# Editing a minibinder against a halobacterial output domain

The starting design was a 68-residue minibinder, modelled against a Halobacterial output domain-containing protein from Natrinema versiforme. Its second strand paired with a target strand, while its helix lay across a neighbouring helical region.

Target sequence, possibly a single domain: MSDRGPIEYDIETNTYRVQYDFASVEPSVAVVDVLESITERESATLPPLYEVIDPEGLDTVLEHAQRATHTQQLSVSFRYHEFLVTVSGDGTIEVAVIEDEGSSDE

Starting binder: HNGKVTVKYVLDVRLPNGKTFYGGLNLTVDSKKEFEKIRKGVERLMKKFEELLEKRIKEAEEEVKAAQ

Backbone model:
């Protein structure tokens, strides 16, 4: 397991939050790592990250932002199944569990 | 103004099959020079989101057609 902070859960927003050092682990790897941690009991095969975002683009943008003192705000957000994933330039990854607003039982 | 660059890009789409697609980025950097350092990454993210959206639209249209 990569070096990371504890996974914190915010019940009001149904959001998991974790801190990574993107100098030590690629953001794309960190995203997969946190998703595997919060879903470990499903044992389902996680679809490849590239099916929902360009992992090389994510890594390039986020790794630069965390190293640079000149980036004031940076976040990248995308949907991965029932999750809304937000990766921030300060190393924070937030995973919000969202209801399927389109239809789940229809 | 000091030449800061702000990019806010969001695709928040409801598809023909009732499903949704979301992809976005929000950034502010101190200068054009700083933006150029990440420009290719930003372009890759935006291009991929658009390609994924187009694929999802086609799939959603096929699902609706097959259900008719």
């Amino acid at each position: 397991m990569s070096d990371r902070g504890p996974i914190e859960y915010d019940i009001e927003t149904n959001t998991y939050r974790v801190q990574y050092d993107f100098a030590s682990v690629e953001p794309s790897v960190a995203v997969v790592d946190v998703l595997e941690s919060i879903t470990e009991r499903e044992s389902a095969t996680l679809p490849p990250l590239y099916e929902v975002i360009d992992p090389e683009g994510l890594d390039t943008v986020l790794e630069h932002a965390q190293r640079a003192t000149h980036t004031q705000q940076l976040s990248v957000s995308f949907r991965y199944h029932e999750f809304l994933v937000t990766v921030s330039g300060d190393g924070t990854i937030e995973v919000a569990v969202i209801e399927d607003e389109g239809s789940s039982d229809e | 103004h000091n030449g800061k660059v702000t990019v806010k890009y969001v695709l928040d789409v409801r598809l023909p099959n009732g499903k949704t697609f979301y992809g976005g980025l929000n950034l502010t950097v101190d200068s054009k020079k700083e933006f150029e350092k990440i420009r290719k990454g930003v372009e890759r993210l935006m291009k991929k989101f658009e390609e994924l959206l187009e694929k999802r639209i086609k799939e959603a249209e096929e699902e609706v057609k097959a259900a008719q």

Backbone hydrogen bonds joined the binder's strand to target Gln73, Ser75, Ser77 and Arg79. Its helix reached from target His64 to Glu51, covering a hydrophobic patch around Ile53, Leu58 and Phe78.

All structures were predicted, and each effect was computed by comparing modelled interfaces rather than measured. Every trial edited the parent sequence, the best binder up to that point.

## 1. Leu27→Ile

After Leu27→Ile, the binder was predicted to bind tighter. This strand position packed against target Leu74 with either side chain, but hydrogen bonds appeared nearby: binder Lys4 to the backbone of target Thr71, and binder Asp30 to target Thr71 and Gln72. Isoleucine, branched at its β-carbon, favors strands and may have steadied this end of the pairing. The edit was carried forward.

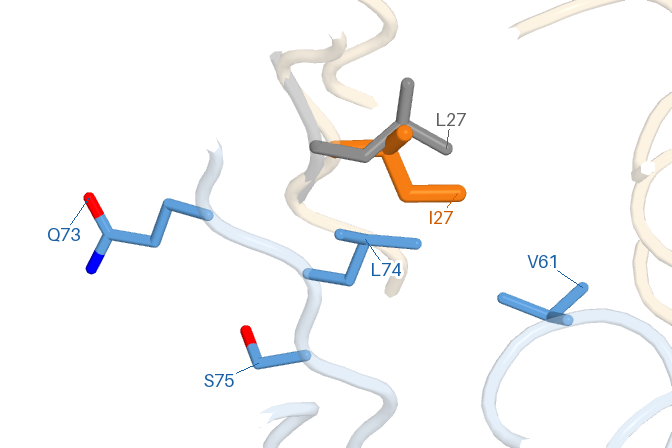
Leu27→Ile beside target Gln73, Leu74 and Ser75, with the old side chain gray, the new one orange and target residues blue. Only one of the repeated predictions is pictured each time, with dashes for its possible hydrogen bonds; a bond that most other predictions lack is treated as absent in the text.

## 2. Lys4→Ile/Ile38→Phe

Under Lys4→Ile/Ile38→Phe, predicted affinity held steady. The binder's loop residue 4 lost its hydrogen bond to target Thr71 and only grazed Gln72. In the helix, Phe38 kept target His64 but exchanged Val61 for Ala65 and Thr71. New packing may have offset lost polar contacts, and the parent sequence stayed.

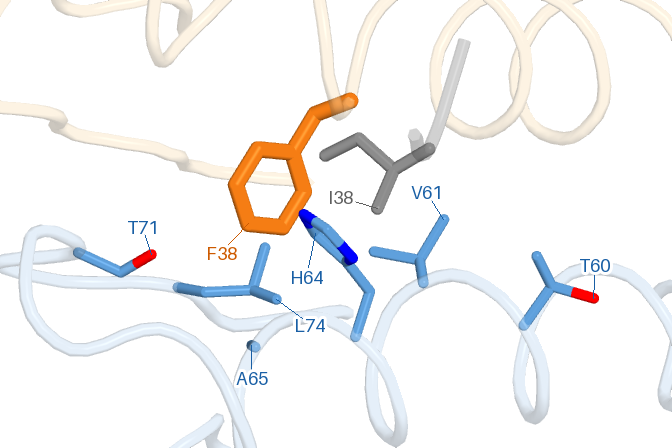
Ile38→Phe with target Val61, His64, Ala65 and Thr71.

## 3. Lys37→Tyr/Leu45→Gln

The Lys37→Tyr/Leu45→Gln variant was expected to bind less tightly than the parent sequence. Both helix side chains tried at 37 rested on target His64. Leu45, however, had packed against target Ile53, Gly57, Leu58, Val61 and Val76, whereas glutamine met only Asp54, hydrogen-bonding to its backbone. Leaving that hydrophobic patch was the likelier cost, and both edits were dropped.

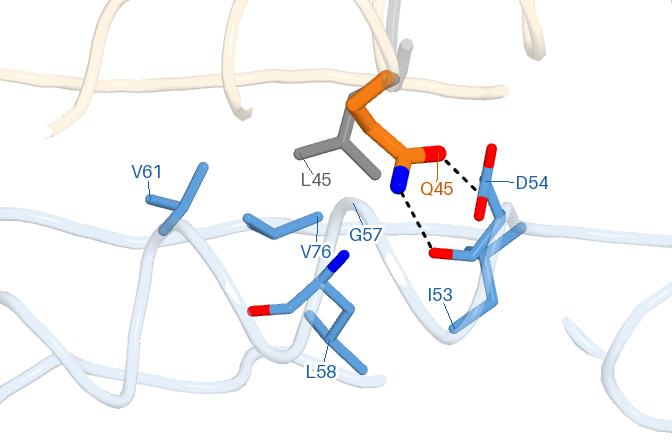
Leu45→Gln among target Ile53, Asp54, Leu58, Val61 and Val76.

## 4. Thr20→Ser

No effect on affinity was predicted for Thr20→Ser. Serine preserved this strand position's hydroxyl and its hydrogen bond to target Arg79, and added another to Asp100. An exposed hydrogen bond often gains little over bonding to water, which may explain the tie. Threonine stayed.

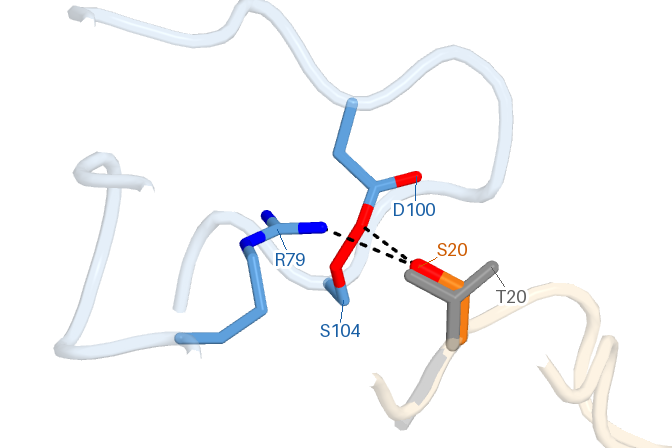
Thr20→Ser near target Arg79, Asp100 and Ser104.

## 5. Leu25→Phe/Val29→Glu

After Leu25→Phe/Val29→Glu, the modelled binding was looser. Phe25 met target Val76 as leucine had. Further along the strand, Glu29 traded valine's packing on target Gln72 and Leu74 for a hydrogen bond to Gln72, and binder Asp30 lost its hold on that glutamine. A charge may have been ill suited beside target Leu74, though neither edit was tried separately. Neither was kept.

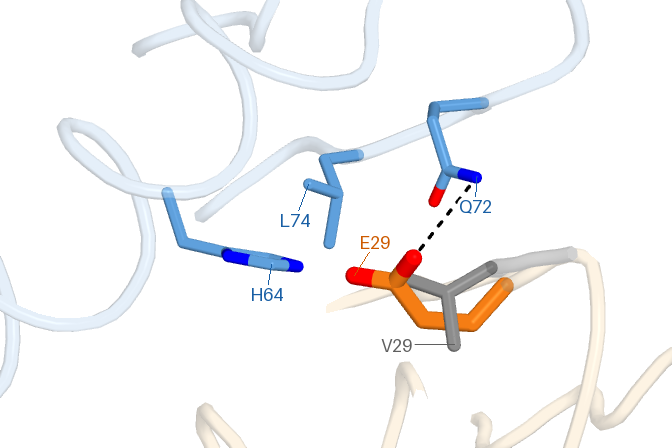
Val29→Glu with target His64, Gln72 and Leu74.

## 6. Val29→Met/Leu45→Phe

Under Val29→Met/Leu45→Phe, computed affinity fell sharply. Met29 retained target Gln72 but lost Leu74, while Phe45 retained target Ile53, Leu58 and Val76 but lost Gly57 and Val61. Both replacements were hydrophobic, suggesting that shape was the difficulty at one or both sites. The pair was discarded.

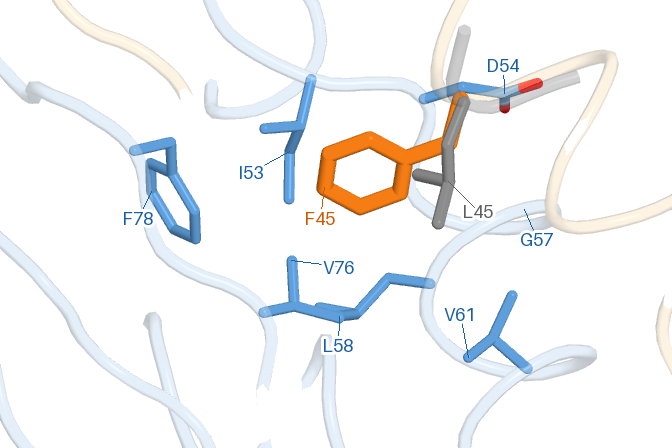
Leu45→Phe among target Ile53, Gly57, Leu58, Val61 and Val76.

## 7. Arg44→Glu/Leu45→Phe

The Arg44→Glu/Leu45→Phe variant was predicted to bind less tightly than the parent sequence. Arg44 had formed salt bridges from the helix to target Asp54 and Glu56; glutamate, sharing their charge, made no lasting contact. Phe45 kept all of leucine's partners this time, although binder Ile38 lost target Val61. Charge repulsion and the ring's bulk could each have contributed, and neither edit was retained.

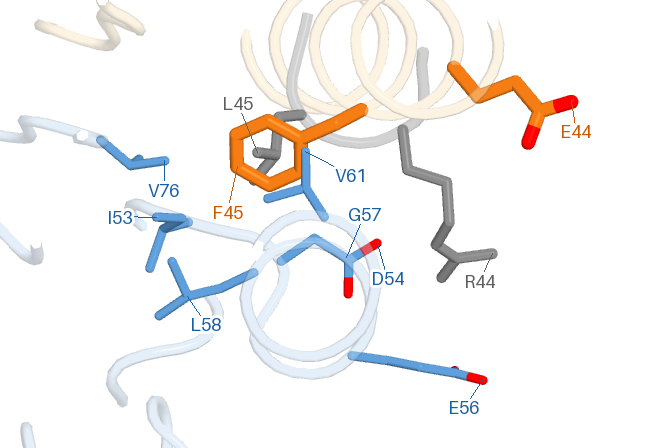
Arg44→Glu/Leu45→Phe facing target Asp54, Glu56, Leu58 and Val61.

## 8. Thr20→Trp/Tyr22→Trp

The predicted effect of Thr20→Trp/Tyr22→Trp on affinity was strongly detrimental. Trp20 merely brushed target Arg79, losing threonine's hydrogen bond. Trp22 packed on target Ile98, giving up tyrosine's contacts with Ser77 and Leu84 and its backbone bond to Arg79. The distant backbone bond from binder Thr28 to target Gln73 also vanished, so the large rings probably disturbed the strand pairing. Both were dropped.

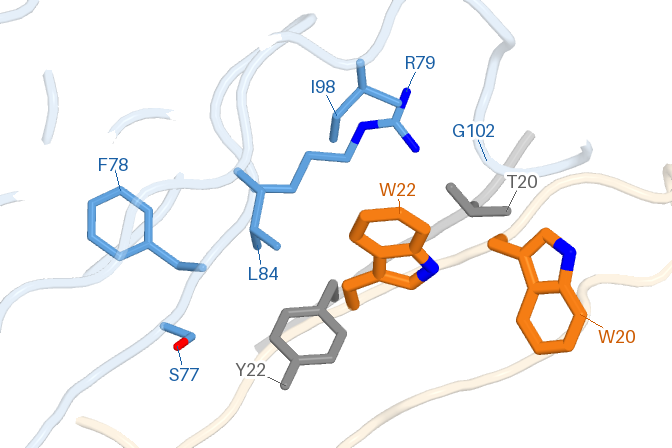
Thr20→Trp/Tyr22→Trp near target Ser77, Arg79, Leu84 and Ile98.

## 9. Leu52→Phe

After Leu52→Phe, the binder was expected to bind more loosely. The ring extended this helix position's packing from target Glu51 and Val52 to Tyr50 and Ile53. Yet at the interface's other end, binder Lys4 and Asp30 lost hydrogen bonds to target Thr71 and Gln72. The added bulk may have subtly altered how the binder sat. Leucine stayed.

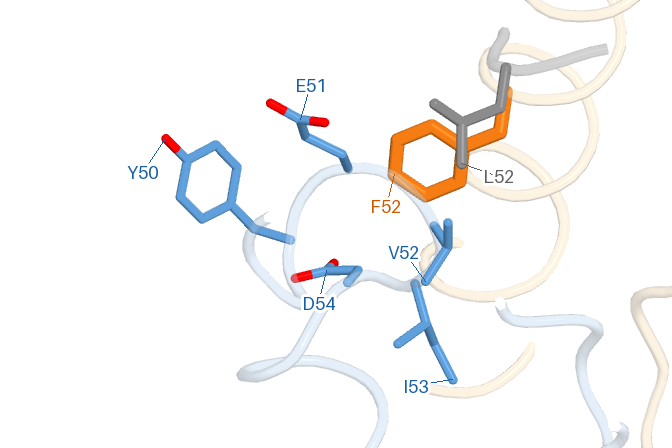
Leu52→Phe against target Tyr50, Glu51, Val52 and Ile53.

## 10. Lys33→Glu/Phe49→Ala

Under Lys33→Glu/Phe49→Ala, predicted affinity dropped steeply. Helix position 33 had no stable target contact in either form. Phe49 had packed against target Ile53 and Phe78, which alanine could not reach, and the binder shifted position, altering its strand contacts. This suggested that the ring anchored the helix, although the edit was not isolated. The parent sequence stood.

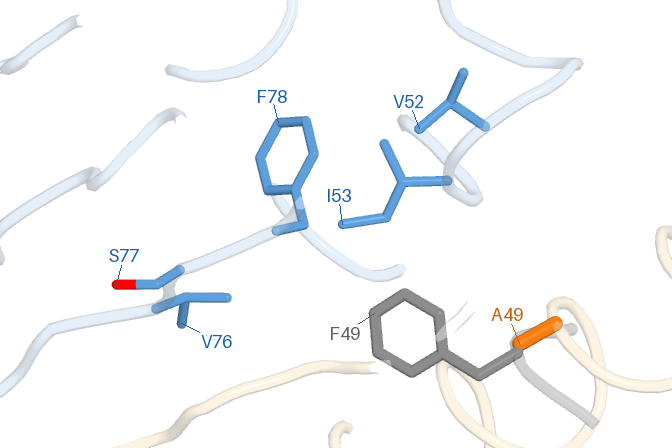
Phe49→Ala with target Ile53, Val76 and Phe78.

## 11. Gly24→Ala/Leu25→Ile

The Gly24→Ala/Leu25→Ile variant was predicted to bind more tightly than the parent sequence. Ala24 kept glycine's backbone bond to target Ser77, while Ile25 gave up packing on Val76 and only skimmed Ser75. The contacts did not explain the gain. Removing a flexible glycine and adding a β-branched residue may have firmed up the strand. Both edits were carried forward.

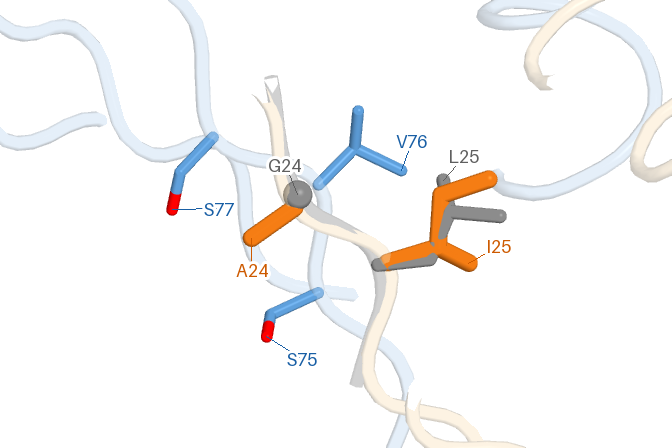
Gly24→Ala/Leu25→Ile opposite target Ser75, Val76 and Ser77.

## 12. Gly23→Phe

The computed effect of Gly23→Phe on affinity was detrimental. Glycine had lain lightly against target Ser77 and Phe78, and the ring added only a glancing contact with Val76, while binder Phe49 gained target Val52. No lost contact explained the decline; perhaps this strand position lacked room for a ring. The edit was not kept.

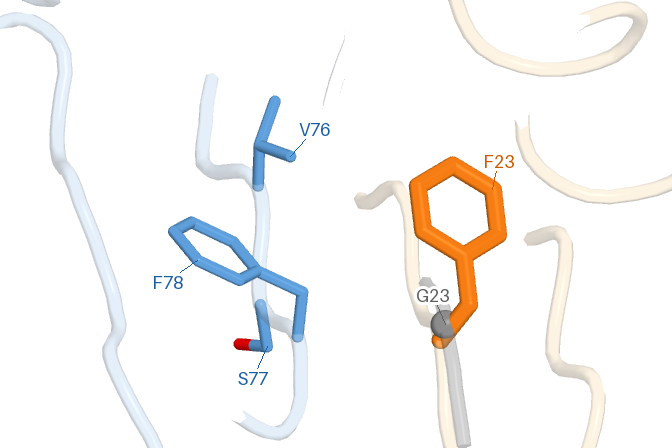
Gly23→Phe beside target Val76, Ser77 and Phe78.

## 13. Thr6→Ile/Thr20→Ser

After Thr6→Ile/Thr20→Ser, the binder was expected to bind as before. Position 6, in its first strand, had no persistent target contact with either residue. Ser20 again preserved the hydrogen bond to target Arg79, consistent with either small hydroxyl residue serving there. The parent sequence was unchanged.

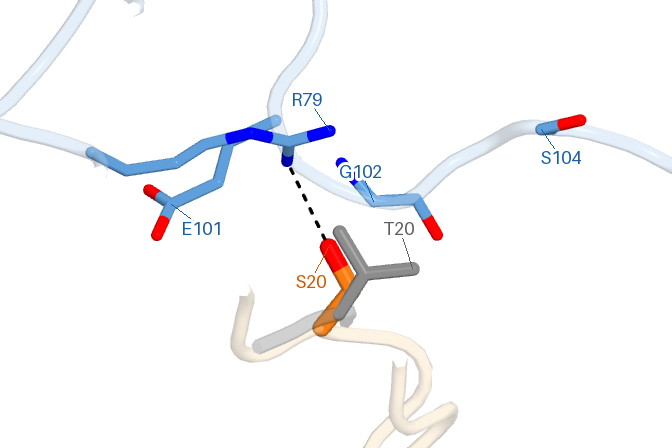
Thr20→Ser near target Arg79, Glu101 and Ser104.

## 14. Asn26→Asp

Under Asn26→Asp, modelled affinity stayed level. This strand residue bonded to target Ser75 backbone to backbone, and aspartate did the same. Because that bond did not involve the side chain, the added charge probably mattered little. Asparagine remained.

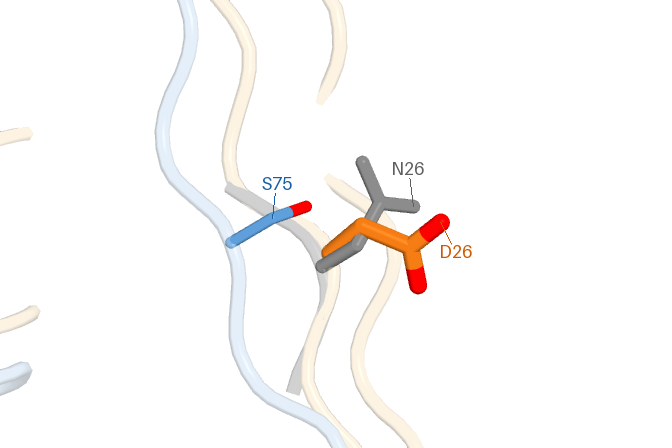
Asn26→Asp opposite target Ser75.

## 15. Gly23→Ala/Phe35→Tyr

The Gly23→Ala/Phe35→Tyr variant was predicted to bind more tightly than the parent sequence. Ala23, like glycine, only grazed target Ser77 and Phe78, and helix position 35 made no consistent target contact before or after. Binder Phe49, however, gained packing on target Val76. A methyl may have stiffened the strand without the bulk of the earlier ring, but Tyr35 could also have helped within the binder. Both were carried forward.

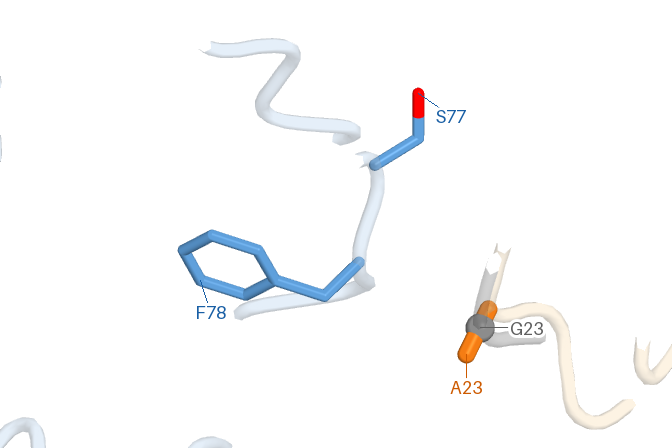
Gly23→Ala beside target Ser77 and Phe78.

## 16. Ile38→Met/Arg44→Tyr

Ile38→Met/Arg44→Tyr had no expected effect on affinity. Met38 kept target His64 and swapped Val61 for Ala65. Tyr44 packed only on target Gly57, surrendering the salt bridges to Asp54 and Glu56. The contacts left the tie unexplained, but the bridges appeared dispensable here, hinting that any cost of the earlier glutamate came from its negative charge. The parent sequence stayed.

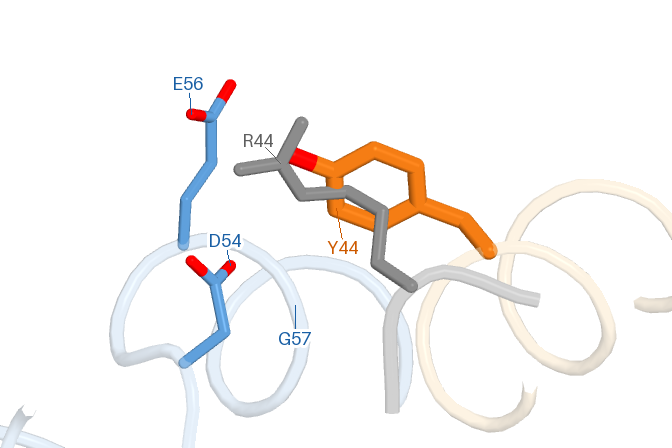
Arg44→Tyr near target Asp54, Glu56 and Gly57.

## 17. Ala23→Gln/Leu45→Ala

After Ala23→Gln/Leu45→Ala, the predicted binding was much looser. Gln23 gained packing on target Ile53 and Phe78 and a hydrogen bond to the Val52 backbone. Ala45 kept only target Gly57, abandoning Ile53, Leu58, Val61 and Val76. Uncovering that patch probably hurt, though glutamine's bulk may have contributed. Both edits were dropped.

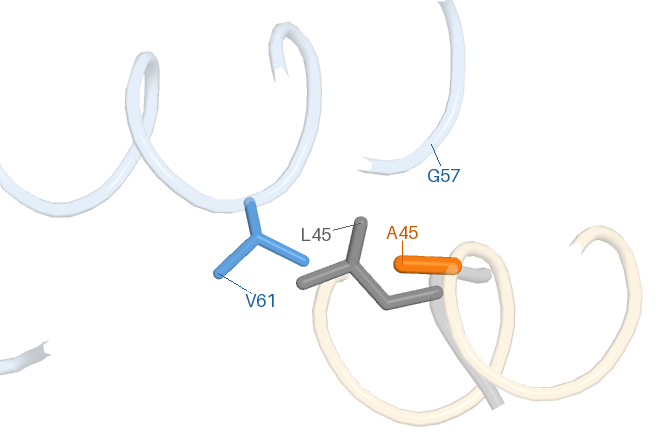
Leu45→Ala near target Gly57 and Val61, with the old binder laid onto the new pose.

## The final design and what the target wants

The best design came from trial 15 and carried Gly23→Ala/Gly24→Ala/Leu25→Ile/Leu27→Ile/Phe35→Tyr. It was predicted to bind far better than the start, with a confidently modelled interface.

Final binder: HNGKVTVKYVLDVRLPNGKTFYAAINITVDSKKEYEKIRKGVERLMKKFEELLEKRIKEAEEEVKAAQ

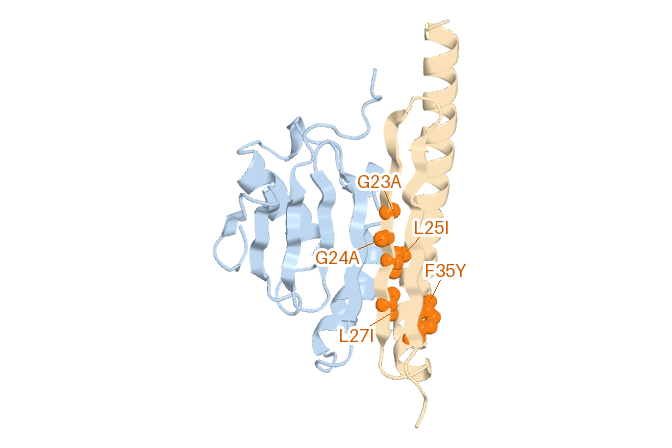
The final complex, with the target pale blue, the binder pale orange and side chains differing from the start as orange spheres.

The predictions favored a binder strand paired with target Gln73, Ser75 and Ser77, with alanines at 23 and 24 and isoleucines at 25 and 27, though only Ile27 was tested alone. Binder Val29 covered target Leu74, Asp30 hydrogen-bonded to the loop around target Thr71, and Tyr22 packed on target Arg79 and Leu84. Position 20 accepted either small hydroxyl residue.

On the helix, the models favored leucine at 45 and phenylalanine at 49 over the target's hydrophobic patch, with leucine at 52. Every variant replacing them fared worse, usually alongside a second edit. Position 38 tolerated several hydrophobic shapes, and position 44, facing target Asp54 and Glu56, accepted arginine or tyrosine.

The predictions argued against rings at 23 or 52 and paired tryptophans at 20 and 22. Less certainly, they disfavored glutamate at 44, glutamate or methionine at 29, small, polar or aromatic replacements at 45, and alanine at 49.